# An antibody Fv against a glutaredoxin-like domain

A tryptophan sits at the center of this site on the glutaredoxin-like domain (DUF836), with both chains of an antibody Fv gathered around its ring. All structures and binding effects described here are computed, and none is measured.

Target: MVTLTFLTRADCHLCETARKAIAEAVAGRDVNVDEIDIDSDDDLSGQYGWDVPVVLLNGRQHSFHRVDTDRLSKALAALGA

Starting design: VH: QVQLQESGPGLVKPSETLSLTCTVSGFSITKSLLHWVRQAPGKGLEWLGVIYNGRKSYYNTPFTSRLTISVDTSKNQFSLKLSSVTAADTAVYYCARDSDRYFDHWGQGTLVTVSS VL: EIVLTQSPDFQSVTPKEKVTITCRASQSIDYDLHWYQQKPDQSPKLLIKHASTLQSGIPSRFSGSGSGTDFTLTINSLEAEDAATYYCQQFYDKIITFGQGTKLEIK

A model of the two together, with the target as the first chain:
């Protein structure tokens, strides 16, 4: 099972677009999606705030700002999901 | 109510450091994307850089060696320092708040003239 | 860097006319294009966000359209108070750029 961490912010147009791409890529896959509002965590906010939205796969950054569904789907498949 | 106000010296000598402060109110400075933008007289807008959450700064490429943006959360202020200035740095300097990748609030601007 | 080229640089306009200003990006920026109005001796004021969304408090005679590389700001039935300089702005990646500006003056 792959853990996908989705770092977001409230009132974020890119986050809404990324959320849709993530939903499409993970459909039918064994993926645990963990969505975190970075403004609820000072360390995440400090580390990733400029890059939001951010996708981490098993703790490693996969993408920032924009999520390409096909690229994410291939990365999930490569990790065995 | 969201407000931003620039302050600092209006005249700076060449080769010295330009130092400006933006005082903010009506929002959390530590959870905001805060920018500096400038406009030379009769010219267009030029983005300088941003500070996020009072911690991490990112600068426009021409300014990476001369620009520092910092924050003082106890005063609700963030600051710009631009070293080694020349006449080309003469401009109106604005602070602005980023909301979802656009600037929804601007300060009124302050003119800084670089002259002997 | 992403270059935004506005057209025209300057336009003399008559009240009640429809005015169209264009902004062309040097690469696709999806919908990450925003429009500002700047009157003399004032700071910029946001008009349109994300290509076509009207900012709260902005008159409905202003509208925006486009995606990718070609964007348009339209003023439907110009008013005298719309004499100003207009800028487009992108934030597609980590570097923000502005168009060179379009100045509108009243005939």
């Amino acid at each position: 099972m792959v853990t996908l961490t989705f770092l977001t912010r409230a009132d974020c147009h890119l986050c809404e677009t990324a959320r849709k791409a993530i939903a499409e890529a993970v459909a039918g896959r064994d993926v645990n999606v963990d969505e975190i509002d970075i403004d609820s965590d000072d360390d995440l906010s400090g580390q990733y705030g400029w890059d939001v939205p951010v996708v981490l796969l098993n703790g490693r950054q996969h993408s920032f700002h924009r999520v390409d569904t096909d690229r994410l789907s291939k990365a999930l498949a490569a990790l065995g999901a | 109510q969201v407000q931003l106000q620039e302050s600092g010296p209006g005249l700076v000598k060449p080769s010295e450091t330009l130092s400006l402060t933006c005082t903010v109110s009506g929002f959390s400075i530590t959870k905001s994307l805060l920018h500096w933008v400038r406009q030379a007289p009769g010219k267009g807008l030029e983005w300088l850089g941003v500070i996020y959450n009072g911690r991490k700064s990112y600068y426009n490429t021409p300014f990476t060696s001369r620009l520092t943006i910092s924050v003082d959360t106890s005063k609700n202020q963030f600051s710009l320092k631009l070293s080694s200035v020349t006449a080309a740095d003469t401009a109106v300097y604005y602070c602005a708040r980023d909301s979802d990748r656009y600037f929804d609030h601007w300060g009124q601007g302050t003119l800084v003239t670089v002259s002997s | 860097e992403i270059v935004l080229t506005q057209s025209p640089d300057f336009q003399s306009v008559t009240p009640k006319e429809k005015v169209t200003i264009t902004c062309r990006a040097s690469q696709s920026i999806d919908y990450d294009l925003h429009w500002y109005q700047q009157k003399p001796d004032q700071s910029p004021k946001l008009l349109i966000k994300h290509a076509s969304t009207l900012q709260s408090g902005i008159p409905s005679r202003f509208s925006g359209s486009g995606s990718g590389t070609d964007f348009t700001l339209t003023i439907n039935s110009l008013e005298a108070e719309d004499a100003a300089t207009y800028y487009c702005q992108q934030f597609y990646d980590k570097i923000i750029t502005f168009g060179q500006g379009t100045k509108l003056e009243i005939k």

Numbering is sequential along each chain. At the start, the antibody surrounds target Trp50 with heavy-chain Leu33, His35, Val50 and Tyr58 and light-chain Phe91 and Lys94. CDR-H2 faces target Arg9 and an acidic helical stretch carrying Asp39, Asp42 and Asp43, while CDR-H3 meets target Cys12, His13 and Leu14. Light-chain Asp30 and Asp32 form salt bridges with target Arg66. Each round makes one change to the working design, the best design up to that point.

## CDR-H2 and CDR-L2, facing target Arg9 and His13

Round 1 changes heavy-chain Tyr52 to Glu in CDR-H2. Next to the working design, the variant is predicted to bind far worse. The tyrosine hydrogen-bonds to target Arg9, Asp39 and Ser45 and rests against Gly49, whereas the glutamate variant cannot be placed reliably on the target. Repulsion from the acidic stretch may outweigh any attraction to Arg9, and the change is dropped.

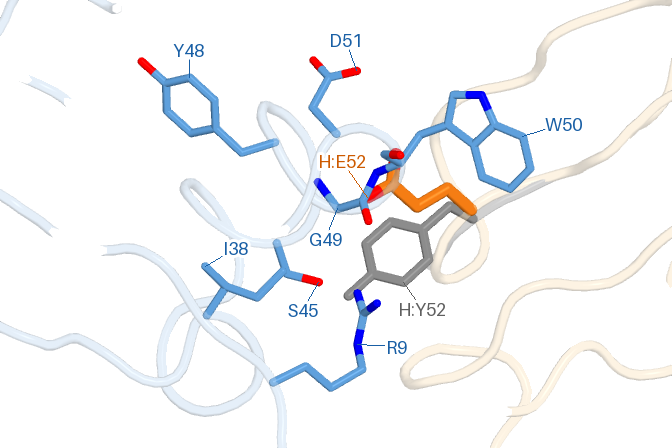
Heavy-chain Tyr52 (gray) to Glu (orange), laid onto the earlier pose, with target residues including Arg9, Ser45 and Trp50 in blue. Dashes in these pictures mark polar contacts in a single prediction; the text counts only contacts that most of the models share.

In round 2, with light-chain His50 changed to Asn in CDR-L2, the modelled interface becomes neither stronger nor weaker. Histidine lies against target His13, which asparagine only grazes, and heavy-chain Tyr52 loses its hydrogen bond to target Ser45. Neither contact seems decisive, and the histidine stays.

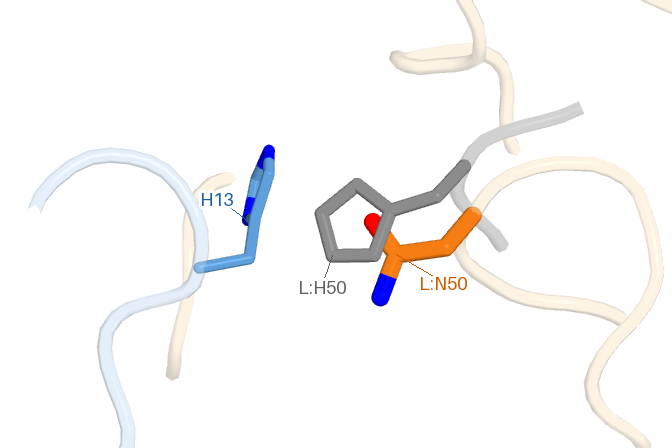
Light-chain His50 to Asn, beside target His13.

Round 3 changes heavy-chain Tyr52 to Ala. With this change included, the antibody is expected to outbind the working design. Alanine gives up the tyrosine's hydrogen bonds and touches target Trp50, while neighboring heavy-chain Asn53 gains a hydrogen bond to target Arg9. A small, neutral side chain may let the loop settle in a way that neither the bulky ring nor glutamate allows. Ala52 is carried forward.

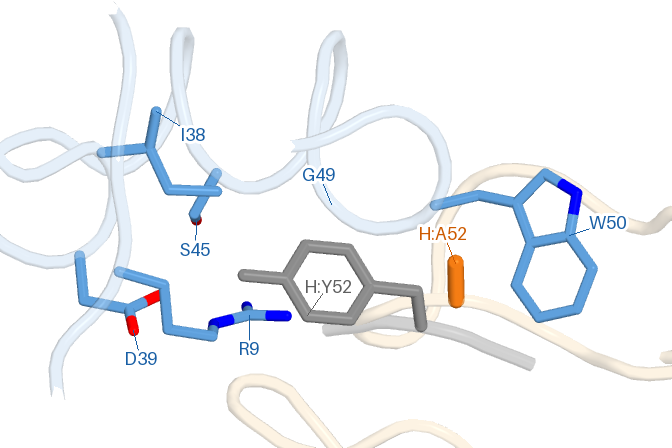
Heavy-chain Tyr52 to Ala, with target Arg9, Asp39, Ser45 and Trp50.

## The heavy-chain loops, from target Cys12 to Trp50

Round 4 changes heavy-chain Asp100 to Arg in CDR-H3. In comparison to the working design, this antibody shows a large loss of predicted affinity. Aspartate fits against target Cys12 and His13 and hydrogen-bonds to the His13 backbone. Arginine, longer and oppositely charged, yields no dependable model of the complex, so Asp100 stays.

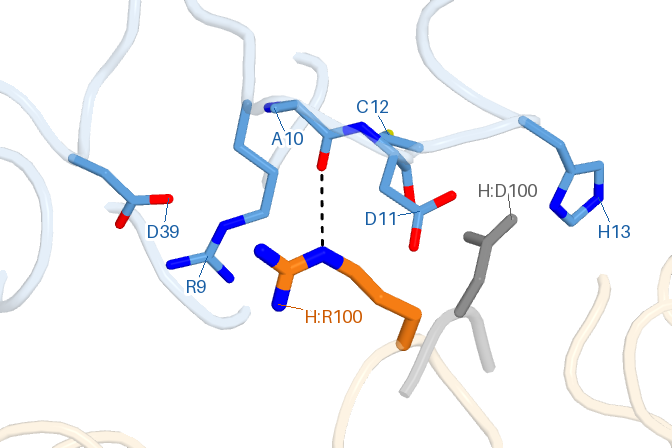
Heavy-chain Asp100 to Arg, with target Arg9, Asp11, Cys12 and His13.

In round 5, changing heavy-chain Asp100 to Leu makes the computed interaction far weaker than the working design's. Leucine is closer to aspartate in size, but its side chain cannot accept the hydrogen bond from the target backbone, and the binding geometry becomes uncertain. This suggests that polarity matters here as well as fit. Leucine is set aside.

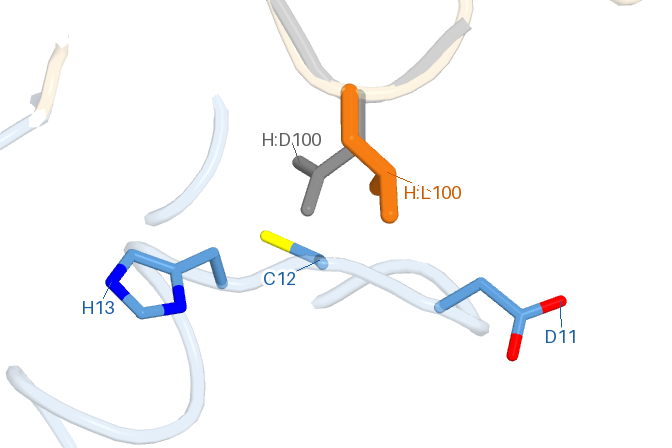
Heavy-chain Asp100 to Leu, laid onto the earlier pose beside target Asp11, Cys12 and His13.

The round 6 variant, heavy-chain Asn53 to His in CDR-H2, is a weaker predicted binder than the working design. Asparagine hydrogen-bonds to target Arg9 and the backbone of Ser45. Histidine keeps the Arg9 bond and spreads over target Ser45, Gly46 and Gly49, but loses the backbone bond. The wider contact apparently does not make up for it, and Asn53 remains.

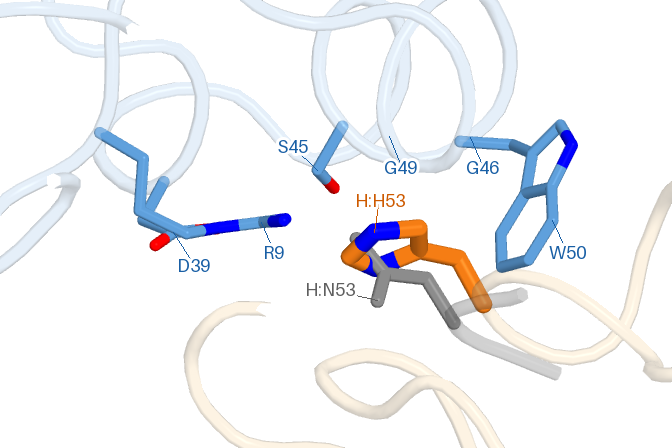
Heavy-chain Asn53 to His, with target Arg9, Ser45, Gly46 and Gly49.

Round 7 changes heavy-chain Asp100 to Tyr. Next to the working design, the variant is computed to bind far worse. No trustworthy arrangement replaces the aspartate's fit against target Cys12 and His13, and the change is dropped. Taken with arginine and leucine, this points to a need for a short hydrogen-bond acceptor. Target His13 begins a helix, where exposed backbone NH groups commonly welcome a carboxylate.

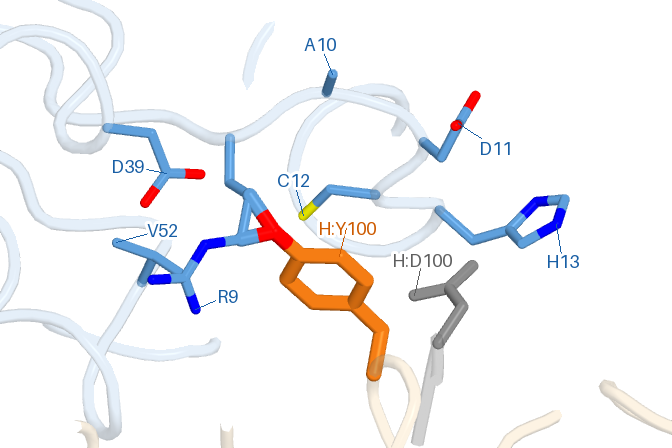
Heavy-chain Asp100 to Tyr, with target Asp11, Cys12, His13 and Val52.

In round 8, with heavy-chain Lys56 changed to Val in CDR-H2, the modelled interface becomes far weaker. Lysine lies along target Gln47 and hydrogen-bonds to its backbone, while the valine variant has no well-defined placement. The lost bond, the lost positive charge near an acidic surface, or the effect of a beta-branched residue on the loop could each contribute. Lys56 stays.

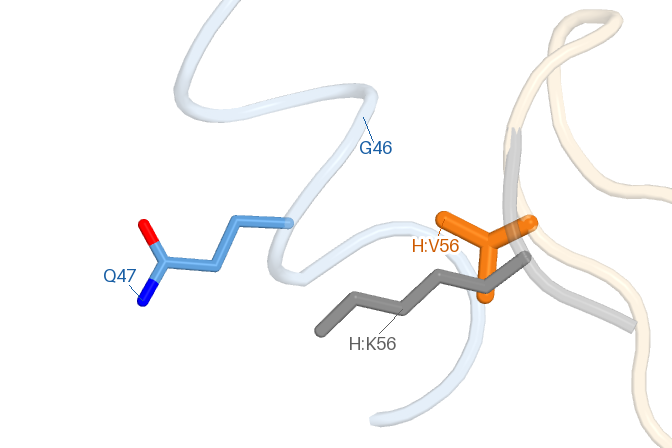
Heavy-chain Lys56 to Val, beside target Gly46 and Gln47.

Round 9 changes heavy-chain Asn53 to Glu. With this change included, the antibody is expected to fall far short of the working design. Asparagine's bonds to target Arg9 and Ser45 give way to an uncertain complex, and the change is dropped. As at heavy-chain position 52, a negative charge seems poorly suited to the loop facing the target's aspartates.

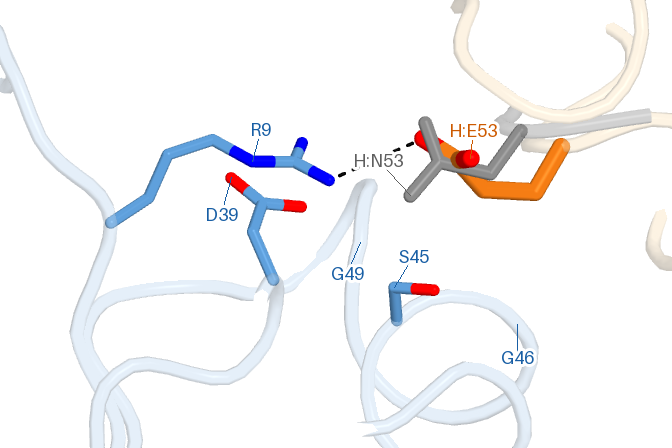
Heavy-chain Asn53 to Glu, with target Arg9, Asp39 and Ser45.

Round 10 changes heavy-chain Tyr58 to Phe in CDR-H2. In comparison to the working design, this antibody shows essentially no change in predicted affinity. Either ring rests on target Trp50, so the hydroxyl appears to add little in this setting. The working design keeps Tyr58.

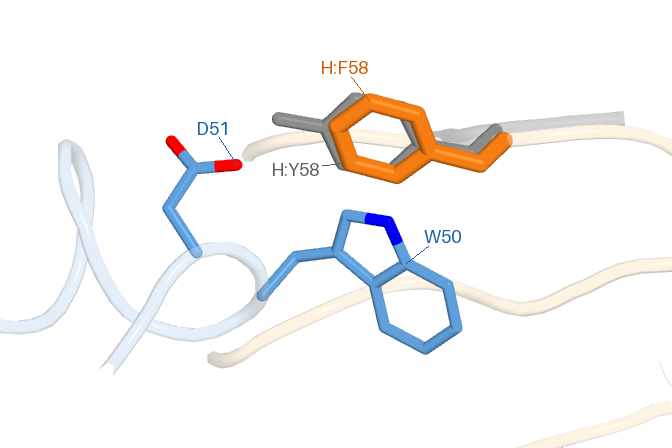
Heavy-chain Tyr58 to Phe, beside target Trp50 and Asp51.

## CDR-L1 and CDR-H2 along the target helices

In round 11, changing light-chain Tyr31 to Asp in CDR-L1 makes the computed interaction stronger than the working design's. Tyrosine has no consistent contact with the target, whereas aspartate touches target His13 and hydrogen-bonds to it. Elsewhere, heavy-chain Lys31 comes to rest against target Asp39. A carboxylate is a good partner for histidine, which plausibly explains the gain. Asp31 is carried forward alongside heavy-chain Ala52.

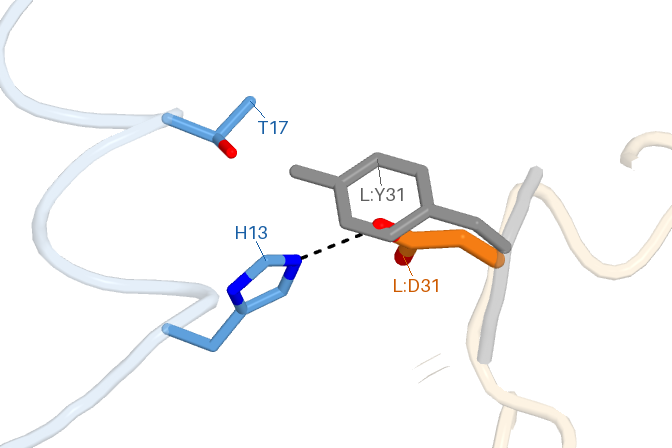
Light-chain Tyr31 to Asp, with target His13 and Thr17.

The round 12 variant, heavy-chain Asn53 to Gln, is a weaker predicted binder than the working design. Glutamine touches target Gly49 but gives up the Arg9 hydrogen bond and the Ser45 contact. Heavy-chain Lys31 also stops resting on target Asp39, and heavy-chain Lys56 loses its bond to target Gln47. The same amide now sits one carbon farther out, so reach seems to matter, and Asn53 stays.

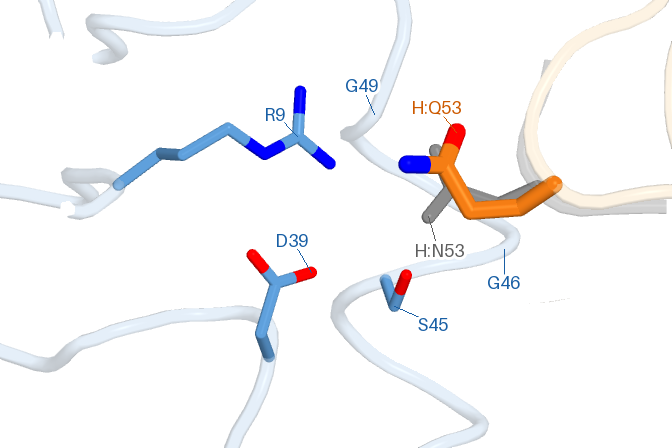
Heavy-chain Asn53 to Gln, with target Arg9, Ser45 and Gly49.

Round 13 changes heavy-chain Arg55 to Glu in CDR-H2. Next to the working design, the variant is predicted to bind far worse. Arginine forms a salt bridge with target Asp43, hydrogen-bonds to the Asp42 backbone and covers Gly46. Glutamate leaves no reliable bound arrangement, probably because it brings negative charge up to those aspartates. It is not kept.

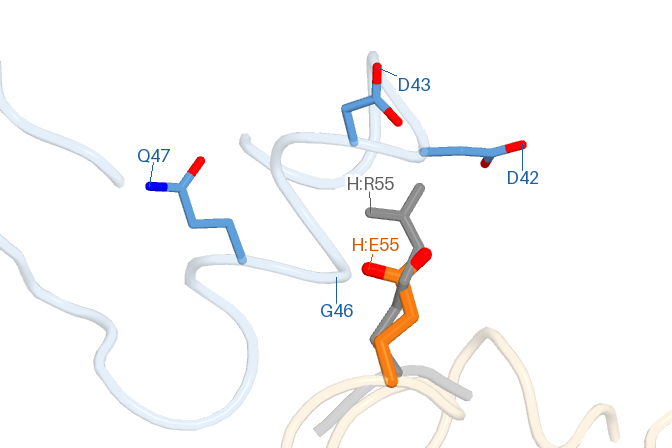
Heavy-chain Arg55 to Glu, with target Asp42, Asp43 and Gly46.

## Target Trp50 and its flanks

In round 14, with heavy-chain Val50 changed to Met in CDR-H2, the modelled interface is about as strong as before. Both side chains lie against target Trp50. Hydrogen bonds appear from heavy-chain Asn53 to the target Ser45 backbone and from heavy-chain Asp98 to target Trp50, and light-chain Phe91 reaches target His65. In exchange, heavy-chain Ala52 leaves the tryptophan, and heavy-chain Lys31 loses its packing against target Asp39 and a salt bridge with Asp42. These shifts appear to cancel, and Val50 stays.

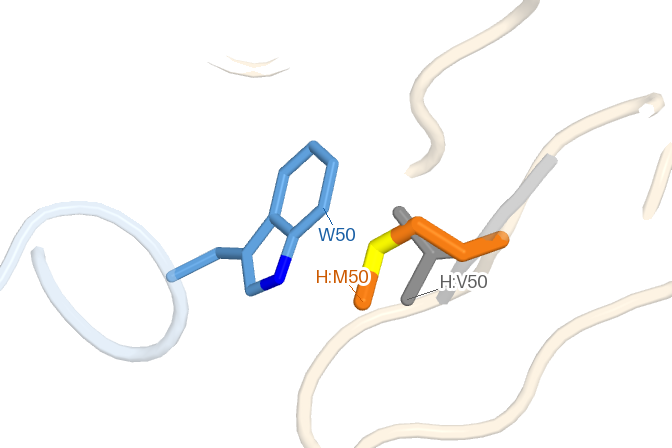
Heavy-chain Val50 to Met, beside target Trp50.

Round 15 changes heavy-chain Arg55 to Leu. With this change included, the antibody is expected to underperform the working design. Leucine still covers target Gly46 but makes neither the Asp43 salt bridge nor the Asp42 backbone bond. The predicted order of positive, then neutral, then negative suggests that charge matters at this position. Arg55 is retained.

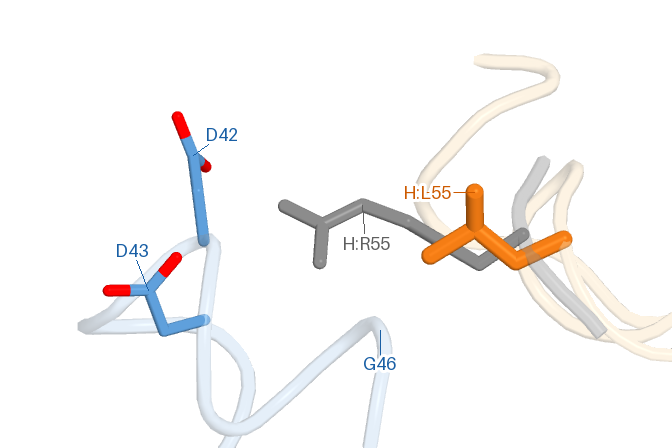
Heavy-chain Arg55 to Leu, with target Asp42, Asp43 and Gly46.

Round 16 changes heavy-chain Arg101 to Trp in CDR-H3. In comparison to the working design, this antibody shows a large loss of predicted affinity. Arginine leans on target Leu14 and lies near the like charge of target Arg66. Tryptophan removes that pairing, yet the variant cannot be positioned with any certainty. Its rigid ring may not fit where a flexible chain does, and Arg101 stays.

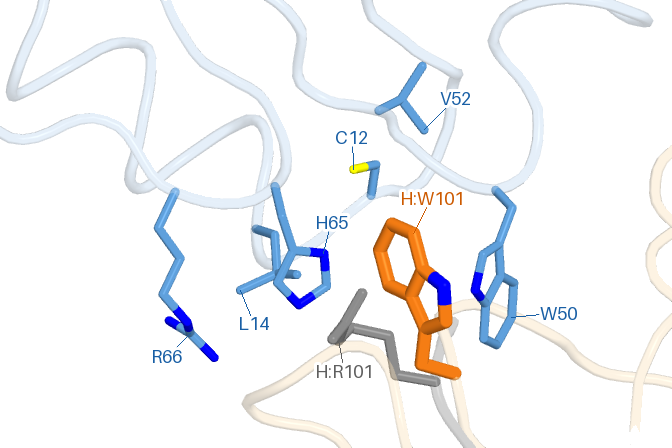
Heavy-chain Arg101 to Trp, with target Leu14, Trp50, Val52 and Arg66.

In round 17, changing light-chain Phe91 to Asn in CDR-L3 makes the computed interaction far stronger than the working design's. The ring's contact with target Trp50 gives way to a hydrogen bond between the asparagine's backbone and target His65. Heavy-chain Leu33 and Ala52 now meet target Gly49, heavy-chain Tyr58 hydrogen-bonds to target Asp51, and heavy-chain Arg101 no longer sits close to target Arg66. Since the new bond at position 91 uses the backbone, the benefit may come from removing bulk and letting the loops resettle.

Heavy-chain Lys31 meanwhile stops resting on target Asp39, and heavy-chain Lys56 loses its bond to target Gln47, so that bond alone is unlikely to explain round 8. Asn91 is kept.

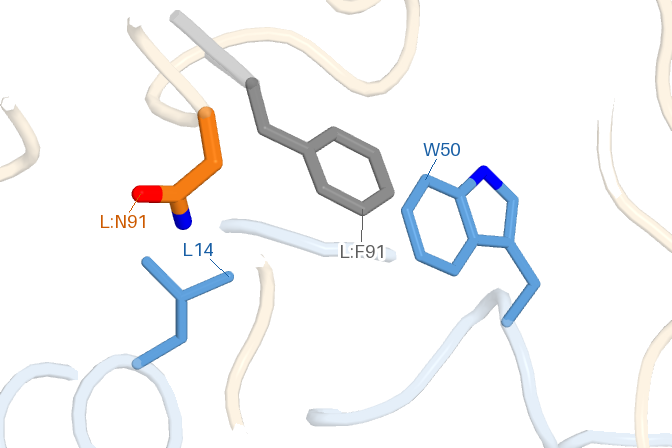
Light-chain Phe91 to Asn, with target Leu14 and Trp50.

## The whole interface

The best design of the series combines heavy-chain Tyr52 to Ala, light-chain Tyr31 to Asp and light-chain Phe91 to Asn. It is predicted to bind far better than the start, and its interface is modelled with confidence.

Final design: VH: QVQLQESGPGLVKPSETLSLTCTVSGFSITKSLLHWVRQAPGKGLEWLGVIANGRKSYYNTPFTSRLTISVDTSKNQFSLKLSSVTAADTAVYYCARDSDRYFDHWGQGTLVTVSS VL: EIVLTQSPDFQSVTPKEKVTITCRASQSIDDDLHWYQQKPDQSPKLLIKHASTLQSGIPSRFSGSGSGTDFTLTINSLEAEDAATYYCQQNYDKIITFGQGTKLEIK

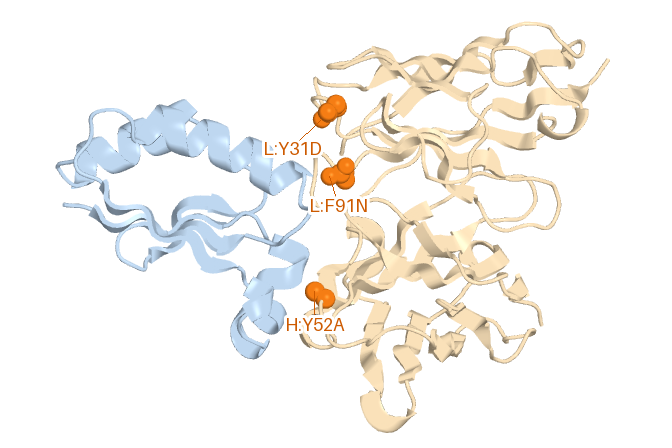
The whole final complex, with the target pale blue, the antibody pale orange and the side chains that differ from the start as orange spheres.

The predictions favor enclosing target Trp50 with heavy-chain Leu33, His35, Val50, Tyr58 and Arg101 and light-chain Lys94 and Ile96. Heavy-chain position 50 also accepts methionine, and position 58 accepted phenylalanine before its bond to target Asp51 formed. Nearby, smaller residues do better than aromatic rings: alanine at heavy-chain 52 and asparagine at light-chain 91.

Around this center, they favor polar side chains of matching length and charge. On the heavy chain, these are Asp100 for the target His13 backbone, Asn53 for target Arg9, Arg55 for target Asp43, and a flexible Arg101 that reaches the backbone of target Trp50 and Val52. On the light chain, they are Asp31 for target His13, Asp30 and Asp32 for target Arg66, and Lys94 for target Asp51, though only position 31 of these is varied here.

The changes they count against all lie in the heavy chain: glutamate at 52, 53 or 55, a longer side chain at 53, loss of the positive charge at 55, valine at 56, larger replacements for Asp100, and tryptophan at 101.